# Shaping a nanobody against a Naegleria COX assembly protein

A helical surface that mixes nonpolar and charged side chains poses a chemical problem: a binder must fit closely enough to exclude water without burying a charge that has no partner. The target here was a COX assembly mitochondrial protein from Naegleria, possibly just one domain of it, and the binder was a nanobody.

Target sequence: MQNQRERFKLNLDPAEIDALSPEELKQKVPNQADEALKLRLKKYGMKQCKVESKNFADCSKDKLLSIAVKCKDELQALTDCITIYLNEENMNKMRRAYLKGELVKKHNITDLRSELNRRLEERSKTTSTKENI

Starting nanobody: QVQLQESGGGLVQPGGSLRLSCAASGSPLFIAIDGWYRQAPGKQREQVATIISGVIENYADSVKGRFTISRDNAKNTVYLQMNSLKPEDTAVYYCNALYVGRNGSIGISWGQGTQVTVSS

Folding the sequences together gives this model.
């Protein structure tokens, strides 16, 4: 059986691909390929959030029904980290790379740690303002 | 909301094996913890195994070395491979998920349970 993913022909040049809307990207990426891209992004994001995952795991160990309350900060940190990587903007970057025939890592979503830190700083300022009153 | 559906329970002889499956639906942002719990007649529900973020596994002492939890992200399904089954493993097995929804909310879901009976 031939690998249909490797034989995908695209009649669009890179500039046309960059001009596609999010809806058009979803339409042009086959469902099987889109699911594979989701899995790659999820694997990448979980790898990038390894520290947050470990911190949450350490907190949640030996706890049963109270984890969401007792490990709230650890879960929030993990959620914040995951959200920076696993979002539709990053999926669309991967969809464009796929349609261009490029390795997804070349259009990588590197160094989102700086963006995560910026978002956490903004949350801290907002929370401190509200709570200090 | 995330809905959970168990399958794979049944009647098995001591020393046998079963594989339980827990399929999740509802499209959460991610599942933070998947778990398997069991409840024997007249006893409280107890934790059997958990897997945190699809990677970090924890087991009750009574099942270590015999049971394995795993996650298939493509199928959005969690498994419990149960080997070397003993009569004391007889129980209703429940899967459970702690998850984060697409809107950031935290939720907990339980499956309906699947019966495992280990008997001669």
């Amino acid at each position: 059986m031939q690998n249909q993913r490797e034989r995908f022909k695209l009649n669009l040049d890179p500039a046309e691909i960059d001009a596609l809307s999010p809806e058009e990207l979803k339409q042009k990426v086959p469902n099987q390929a889109d699911e594979a891209l989701k899995l790659r992004l999820k694997k990448y994001g979980m790898k990038q959030c390894k520290v947050e995952s470990k911190n949450f795991a350490d907190c949640s160990k030996d706890k049963l029904l109270s984890i969401a309350v007792k490990c709230k900060d650890e879960l929030q940190a993990l959620t914040d980290c995951i959200t920076i990587y696993l979002n539709e903007e990053n999926m669309n970057k991967m969809r464009r790379a796929y349609l261009k025939g490029e390795l997804v890592k070349k259009h990588n979503i590197t160094d989102l740690r700086s963006e995560l830190n910026r978002r956490l700083e903004e949350r801290s300022k907002t929370t401190s303002t509200k709570e200090n009153i | 909301q995330v809905q959970l559906q168990e399958s794979g329970g049944g009647l098995v002889q001591p020393g046998g094996s079963l594989r339980l499956s827990c399929a999740a639906s509802g499209s959460p942002l991610f599942i933070a913890i998947d778990g398997w719990y069991r409840q024997a007649p007249g006893k409280q529900r107890e934790q059997v195994a958990t897997i945190i973020s699809g990677v970090i596994e924890n087991y009750a002492d009574s099942v270590k070395g015999r049971f394995t939890i795993s996650r298939d992200n493509a199928k959005n399904t969690v498994y419990l491979q149960m080997n070397s089954l003993k009569p004391e493993d007889t129980a209703v097995y429940y899967c459970n998920a702690l998850y984060v929804g697409r809107n950031g909310s935290i939720g907990i879901s339980w499956g309906q349970g699947t019966q495992v009976t280990v008997s001669s």

Structures and outcomes alike were computed, with every verdict resting on a predicted interface and none on an experiment. Each variant was built from and compared with the reference, the best design so far. Numbering runs sequentially along each chain, not by an antibody scheme, and all mutations are in the binder.

## 1. S53V

The binder's S53, in CDR2, had no assignable contacts because the starting design could not be placed reliably on the target. With valine there, predicted affinity was far higher, and the variant became the reference. V53 lay against target M46. Replacing a hydroxyl with a methyl group probably suited that nonpolar neighbor.

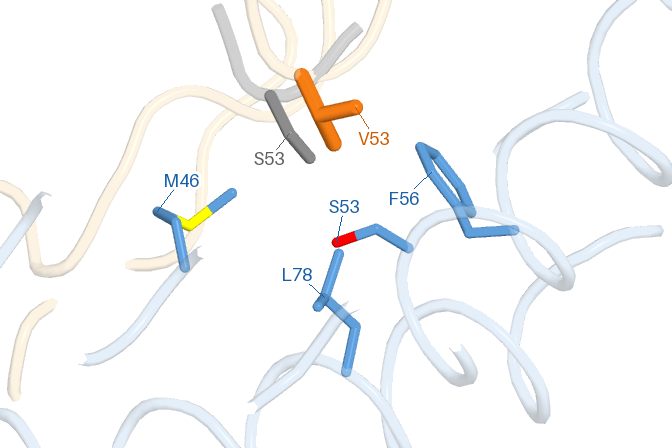
S53V with target M46, S53, F56 and L78, showing the old side chain in gray, the new one in orange and target residues in blue. Only one of the repeated predictions is pictured each time, with dashes for its possible hydrogen bonds; only those that persist from model to model count as bonds in the text.

## 2. F30W

F30, in CDR1, rested against target L75, L78, T79 and I82. The tryptophan variant ranked far worse and had no dependable pose. Its larger ring system may not have fitted this largely nonpolar helix face.

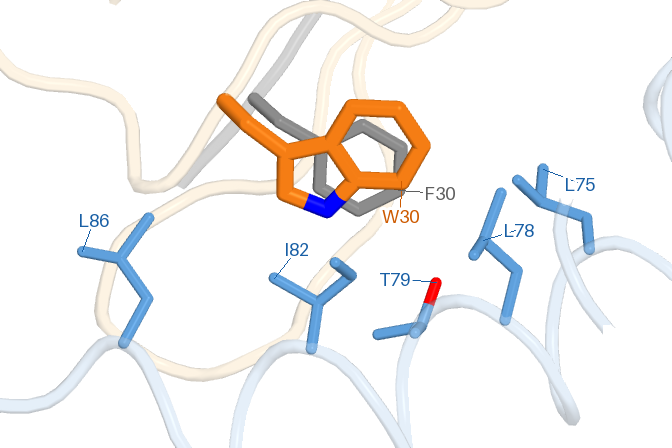
F30W with target L75, L78, T79, I82 and L86.

## 3. L98M

In CDR3, L98 only grazed target F56, I67, A68 and L75. Methionine was predicted to bind more weakly. It made firmer contact with target F56 and A68, so the contacts alone did not explain the loss.

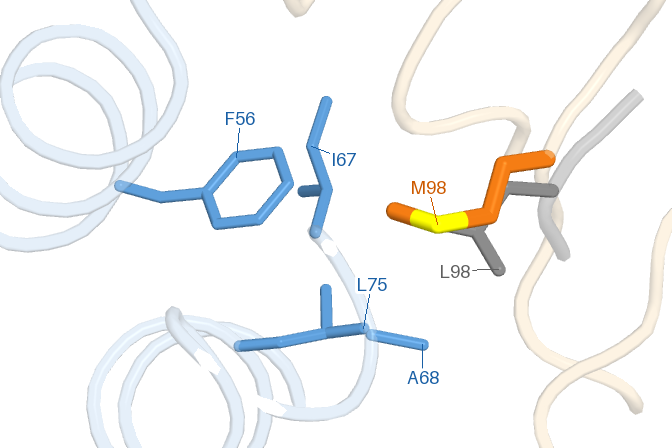
L98M with target F56, I67, A68 and L75.

## 4. L29I

L29, in CDR1, leaned on target I82. Changing it to its isomer gave a far lower predicted affinity. I29 met target T83 instead, and binder V100 lost its contact with target L75. Branching nearer the backbone may have disturbed how the loops sat.

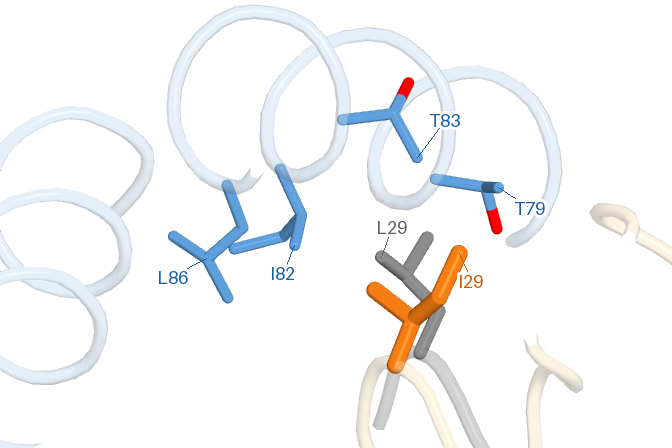
L29I with target T79, I82, T83 and L86.

## 5. L98R

Arginine replaced L98, the light contact with target F56, I67, A68 and L75. This variant was predicted to bind far more weakly, and its placement was uncertain. A charge was probably costly among those nonpolar residues, though the methionine result suggested that shape mattered too.

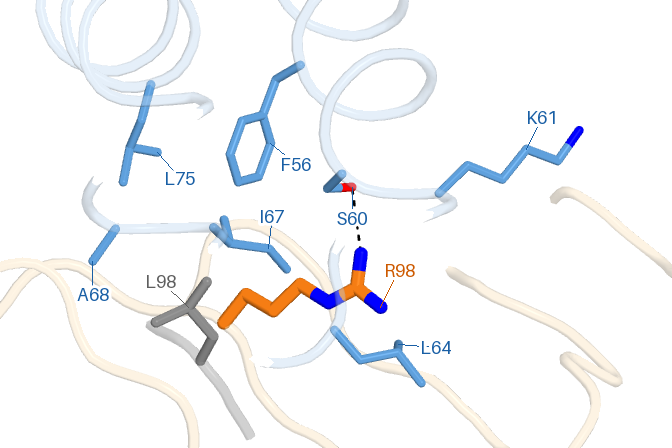
L98R with target F56, S60, K61, L64, I67, A68 and L75.

## 6. L29G, I33F, I52L and V53P

In CDR1, L29 had touched target I82, and I33 had touched target F56 and I67. In CDR2, I52 had met target F56 and A57, and V53 target M46. The combination ranked far worse, with no reliable pose. Glycine and proline can alter loop conformation, but no single mutation could be blamed.

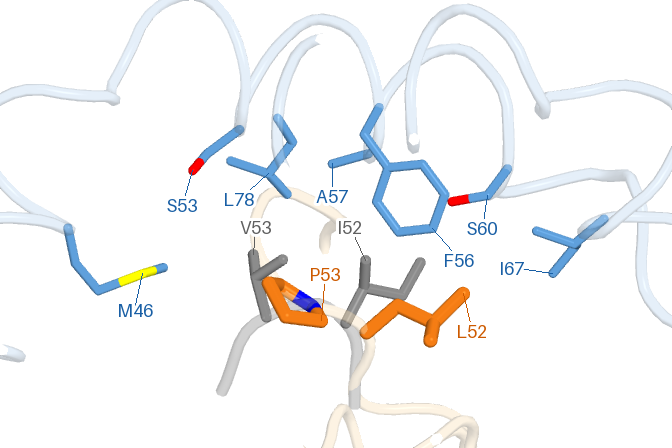
V53P and I52L, with the variant laid onto the reference pose beside target M46, S53, F56, A57, S60, I67 and L78.

## 7. F30I

Isoleucine took the place of the F30 ring that contacted target L75, L78, T79 and I82. Predicted affinity fell sharply, and no convincing complex emerged. Nonpolar character alone was apparently not enough here.

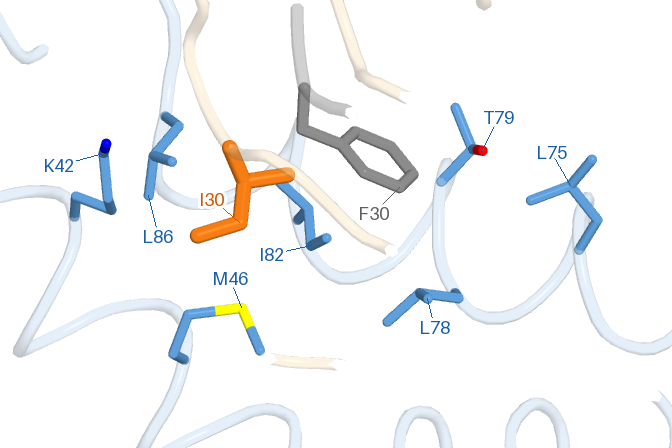
F30I with target K42, M46, L75, L78, T79, I82 and L86.

## 8. V100N

V100, in CDR3, sat against target L75. The asparagine variant ranked far worse and could not be positioned with confidence. An amide beside leucine would likely give up hydrogen bonds to water without replacing them.

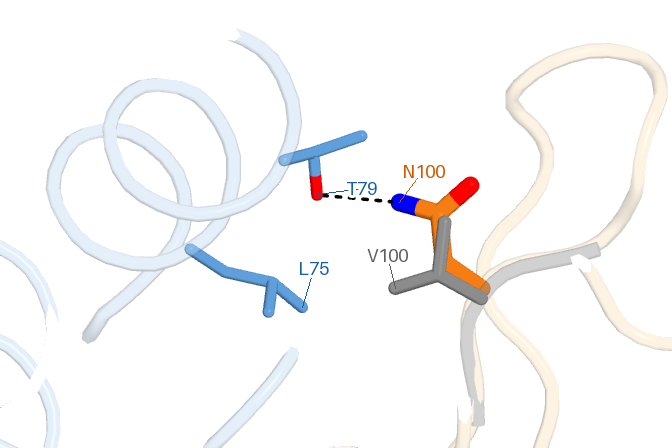
V100N with target L75 and T79.

## 9. I56A

The binder's I56, in CDR2, contacted target A57. Trimming it to alanine gave far weaker predicted binding and left the pose unresolved. The lost bulk, or the branching that can support a loop's shape, may have mattered.

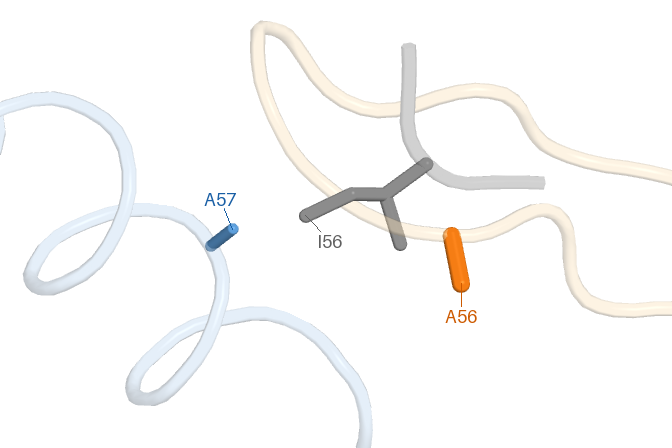
I56A, with the variant laid onto the reference pose beside target A57.

## 10. F30M

This variant put a flexible methionine where F30 met target L75, L78, T79 and I82. It ranked far worse, without a trustworthy pose. Taken with tryptophan and isoleucine, this suggested a need for phenylalanine's particular size and flat shape.

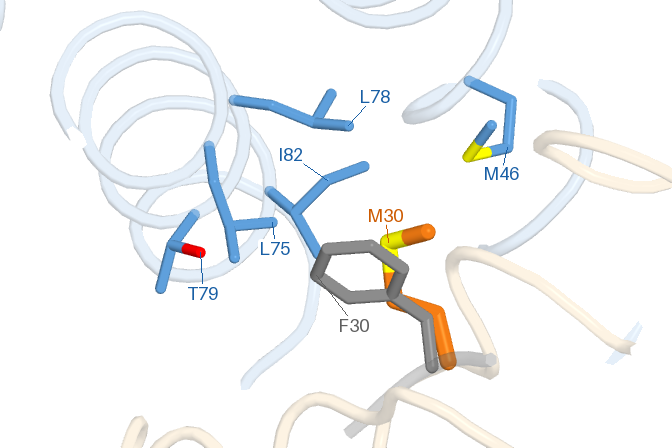
F30M with target M46, L75, L78, T79 and I82.

## 11. F30I, A32R, I33L and I52A

F30 had covered target L75, L78, T79 and I82. A32, I33 and I52 had all touched target F56, with I33 also reaching target I67 and I52 target A57. Predicted affinity was far lower, and the placement was doubtful. Since F30I alone had done similar harm, little could be learned about the other mutations.

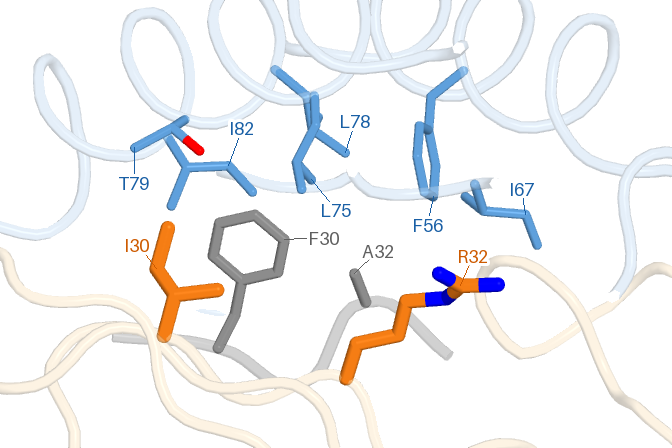
F30I and A32R, with the variant laid onto the reference pose beside target F56, I67, L75, L78, T79 and I82.

## 12. N58R

The binder's N58, in CDR2, just brushed target K61. With arginine, the design was predicted to bind more tightly and became the reference, retaining V53. R58 formed a salt bridge with target D58, lay against target A57 and hydrogen-bonded to that residue's backbone. The longer, positive side chain probably reached partners that asparagine could not.

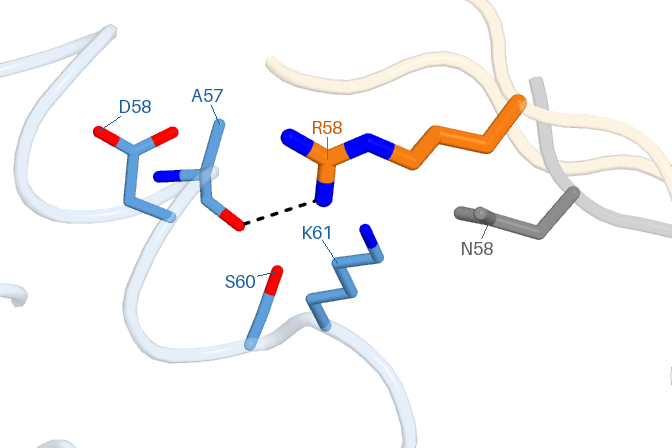
N58R with target A57, D58, S60 and K61.

## 13. F30I, I52F, V53L and I106E

Before mutation, F30 met target L75, L78, T79 and I82, I52 met target F56 and A57, and V53 met target M46. I106, in CDR3, lay on target A68 and L75. The variant ranked far worse and lacked a credible pose. Glutamate seemed ill suited to nonpolar neighbors, but F30I could have accounted for the result by itself.

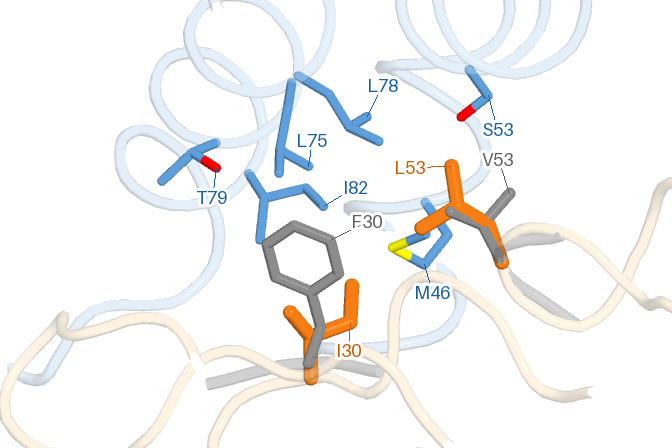
F30I and V53L, with the variant laid onto the reference pose beside target M46, S53, L75, L78, T79 and I82.

## 14. F30T, I33N, L98I and V100I

F30 had contacted target L75, L78, T79 and I82, and V100 target L75. I33 had pressed against target F56 and I67, which L98 only skimmed. Together the mutations gave far weaker predicted binding.

T30 barely reached target K42, M46 and I82, and N33 kept only a faint contact with target I67. Meanwhile I98 met target I67 and L75, I100 met target T79 and I82, and binder L29 gained target L86. These additions apparently did not offset the thinner CDR1 contacts, though no mutation was isolated.

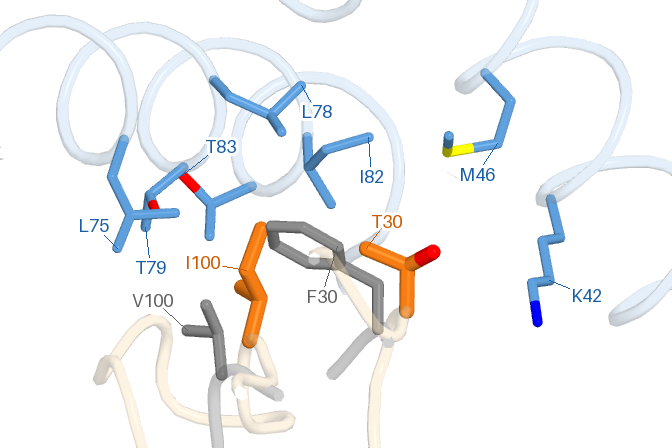
F30T and V100I with target K42, M46, L75, L78, T79, I82 and T83.

## 15. A32F, I56T, G101L and G104R

A32 had touched target F56, and binder I56 target A57. Neither G101 nor G104, in CDR3, had a consistent partner. The variant ranked better and became the reference, carrying all these mutations forward.

F32 spanned target F56, L75, L78 and T79. R104 formed a salt bridge with target D80 and lay against target T83, though near the like charge of target R119. T56 only grazed target A57, and L101 had no stable contact.

The pose also shifted. Binder L29, Y37 and V53 gained target L86, L65 and F56, respectively, while F30 left target L78 and T79 and R58 lost its hydrogen bond to the target backbone. The new ring and salt bridge were plausible contributors, but neither was tested alone.

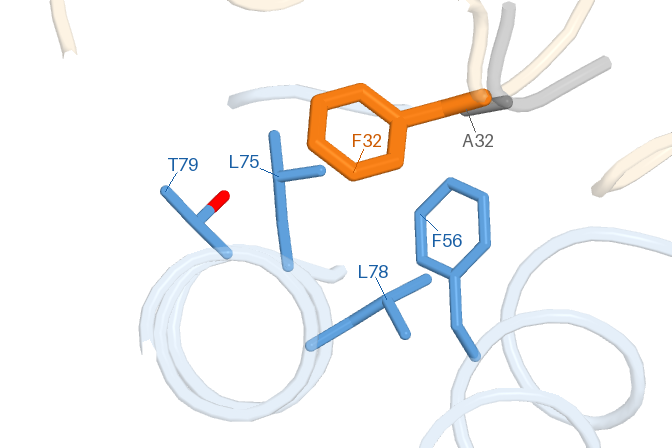
A32F with target F56, L75, L78 and T79.

## 16. G54K

G54, in CDR2, made no lasting contact with the target. Lysine there gave a far lower predicted affinity and an uncertain pose. The loop may have needed glycine's flexibility, or the charge may have been repelled by target K42 and K43.

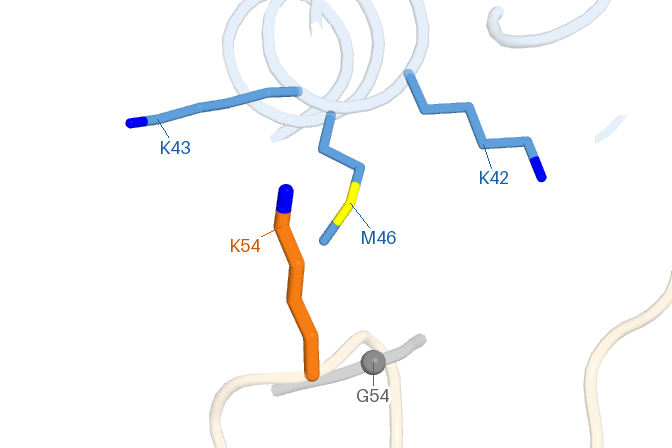
G54K, with the variant laid onto the reference pose beside target K42, K43 and M46.

## 17. F30E

In the shifted pose, F30 rested on target M46 and I82. The glutamate variant was predicted to bind far more weakly and could not be reliably placed. As with the other replacements, the ring's fit was presumably lost, now with the added cost of a charge beside nonpolar residues.

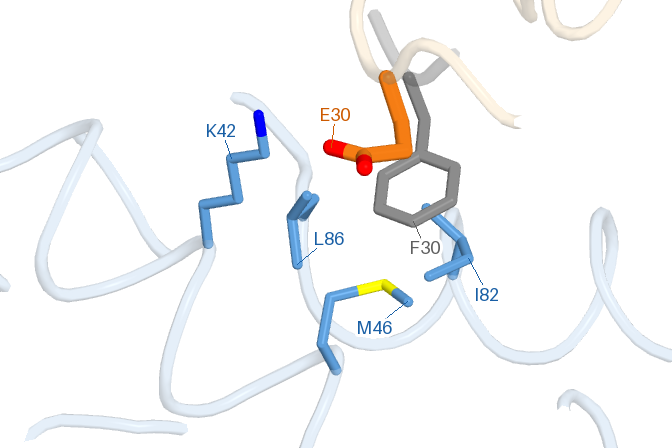
F30E with target K42, M46, I82 and L86.

## The final design and what this target wants

The best design was variant 15, carrying A32F, S53V, I56T, N58R, G101L and G104R. It ranked far better than the start, although its predicted interface was only moderately confident.

Final nanobody: QVQLQESGGGLVQPGGSLRLSCAASGSPLFIFIDGWYRQAPGKQREQVATIIVGVTERYADSVKGRFTISRDNAKNTVYLQMNSLKPEDTAVYYCNALYVLRNRSIGISWGQGTQVTVSS

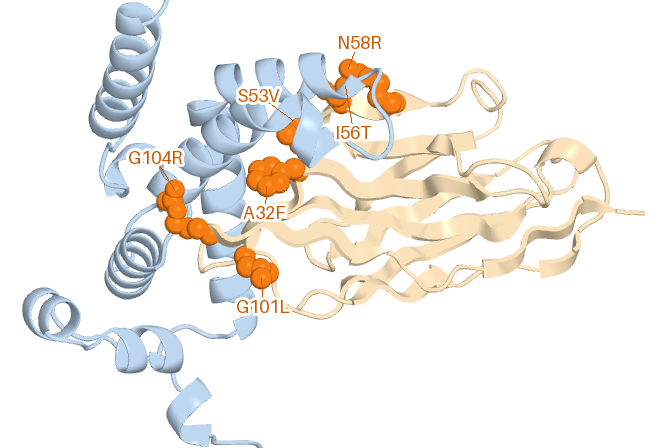
The final complex, with the target in pale blue, the binder in pale orange and side chains that differ from the start as orange spheres.

The predictions favored a closely fitted nonpolar center. Binder F30 covered target M46 and I82, while F32, I33, I52 and V53 gathered around target F56. L98 and I106 met target L75, L29 met target L86, and framework Y37 and W110 met target L65. Single mutations best supported phenylalanine at binder position 30, leucine at 29 and 98, and valine at 53. The evidence for F32 came only from a combination.

Arginine was favored at binder position 58, although in the final pose it lay against target K61 and its earlier salt bridge was no longer evident. R104 paired with target D80, but its separate value was untested. Its closeness to target R119, like that of binder R102 to target K38, remained a possible liability.

The predictions argued against charge at binder positions 30 and 98, lysine at 54, and asparagine at 100 or alanine at 56 in the earlier pose. Even conservative swaps at 29, 30 and 98 lowered predicted affinity, so this target appeared to want the right shape as well as nonpolar chemistry.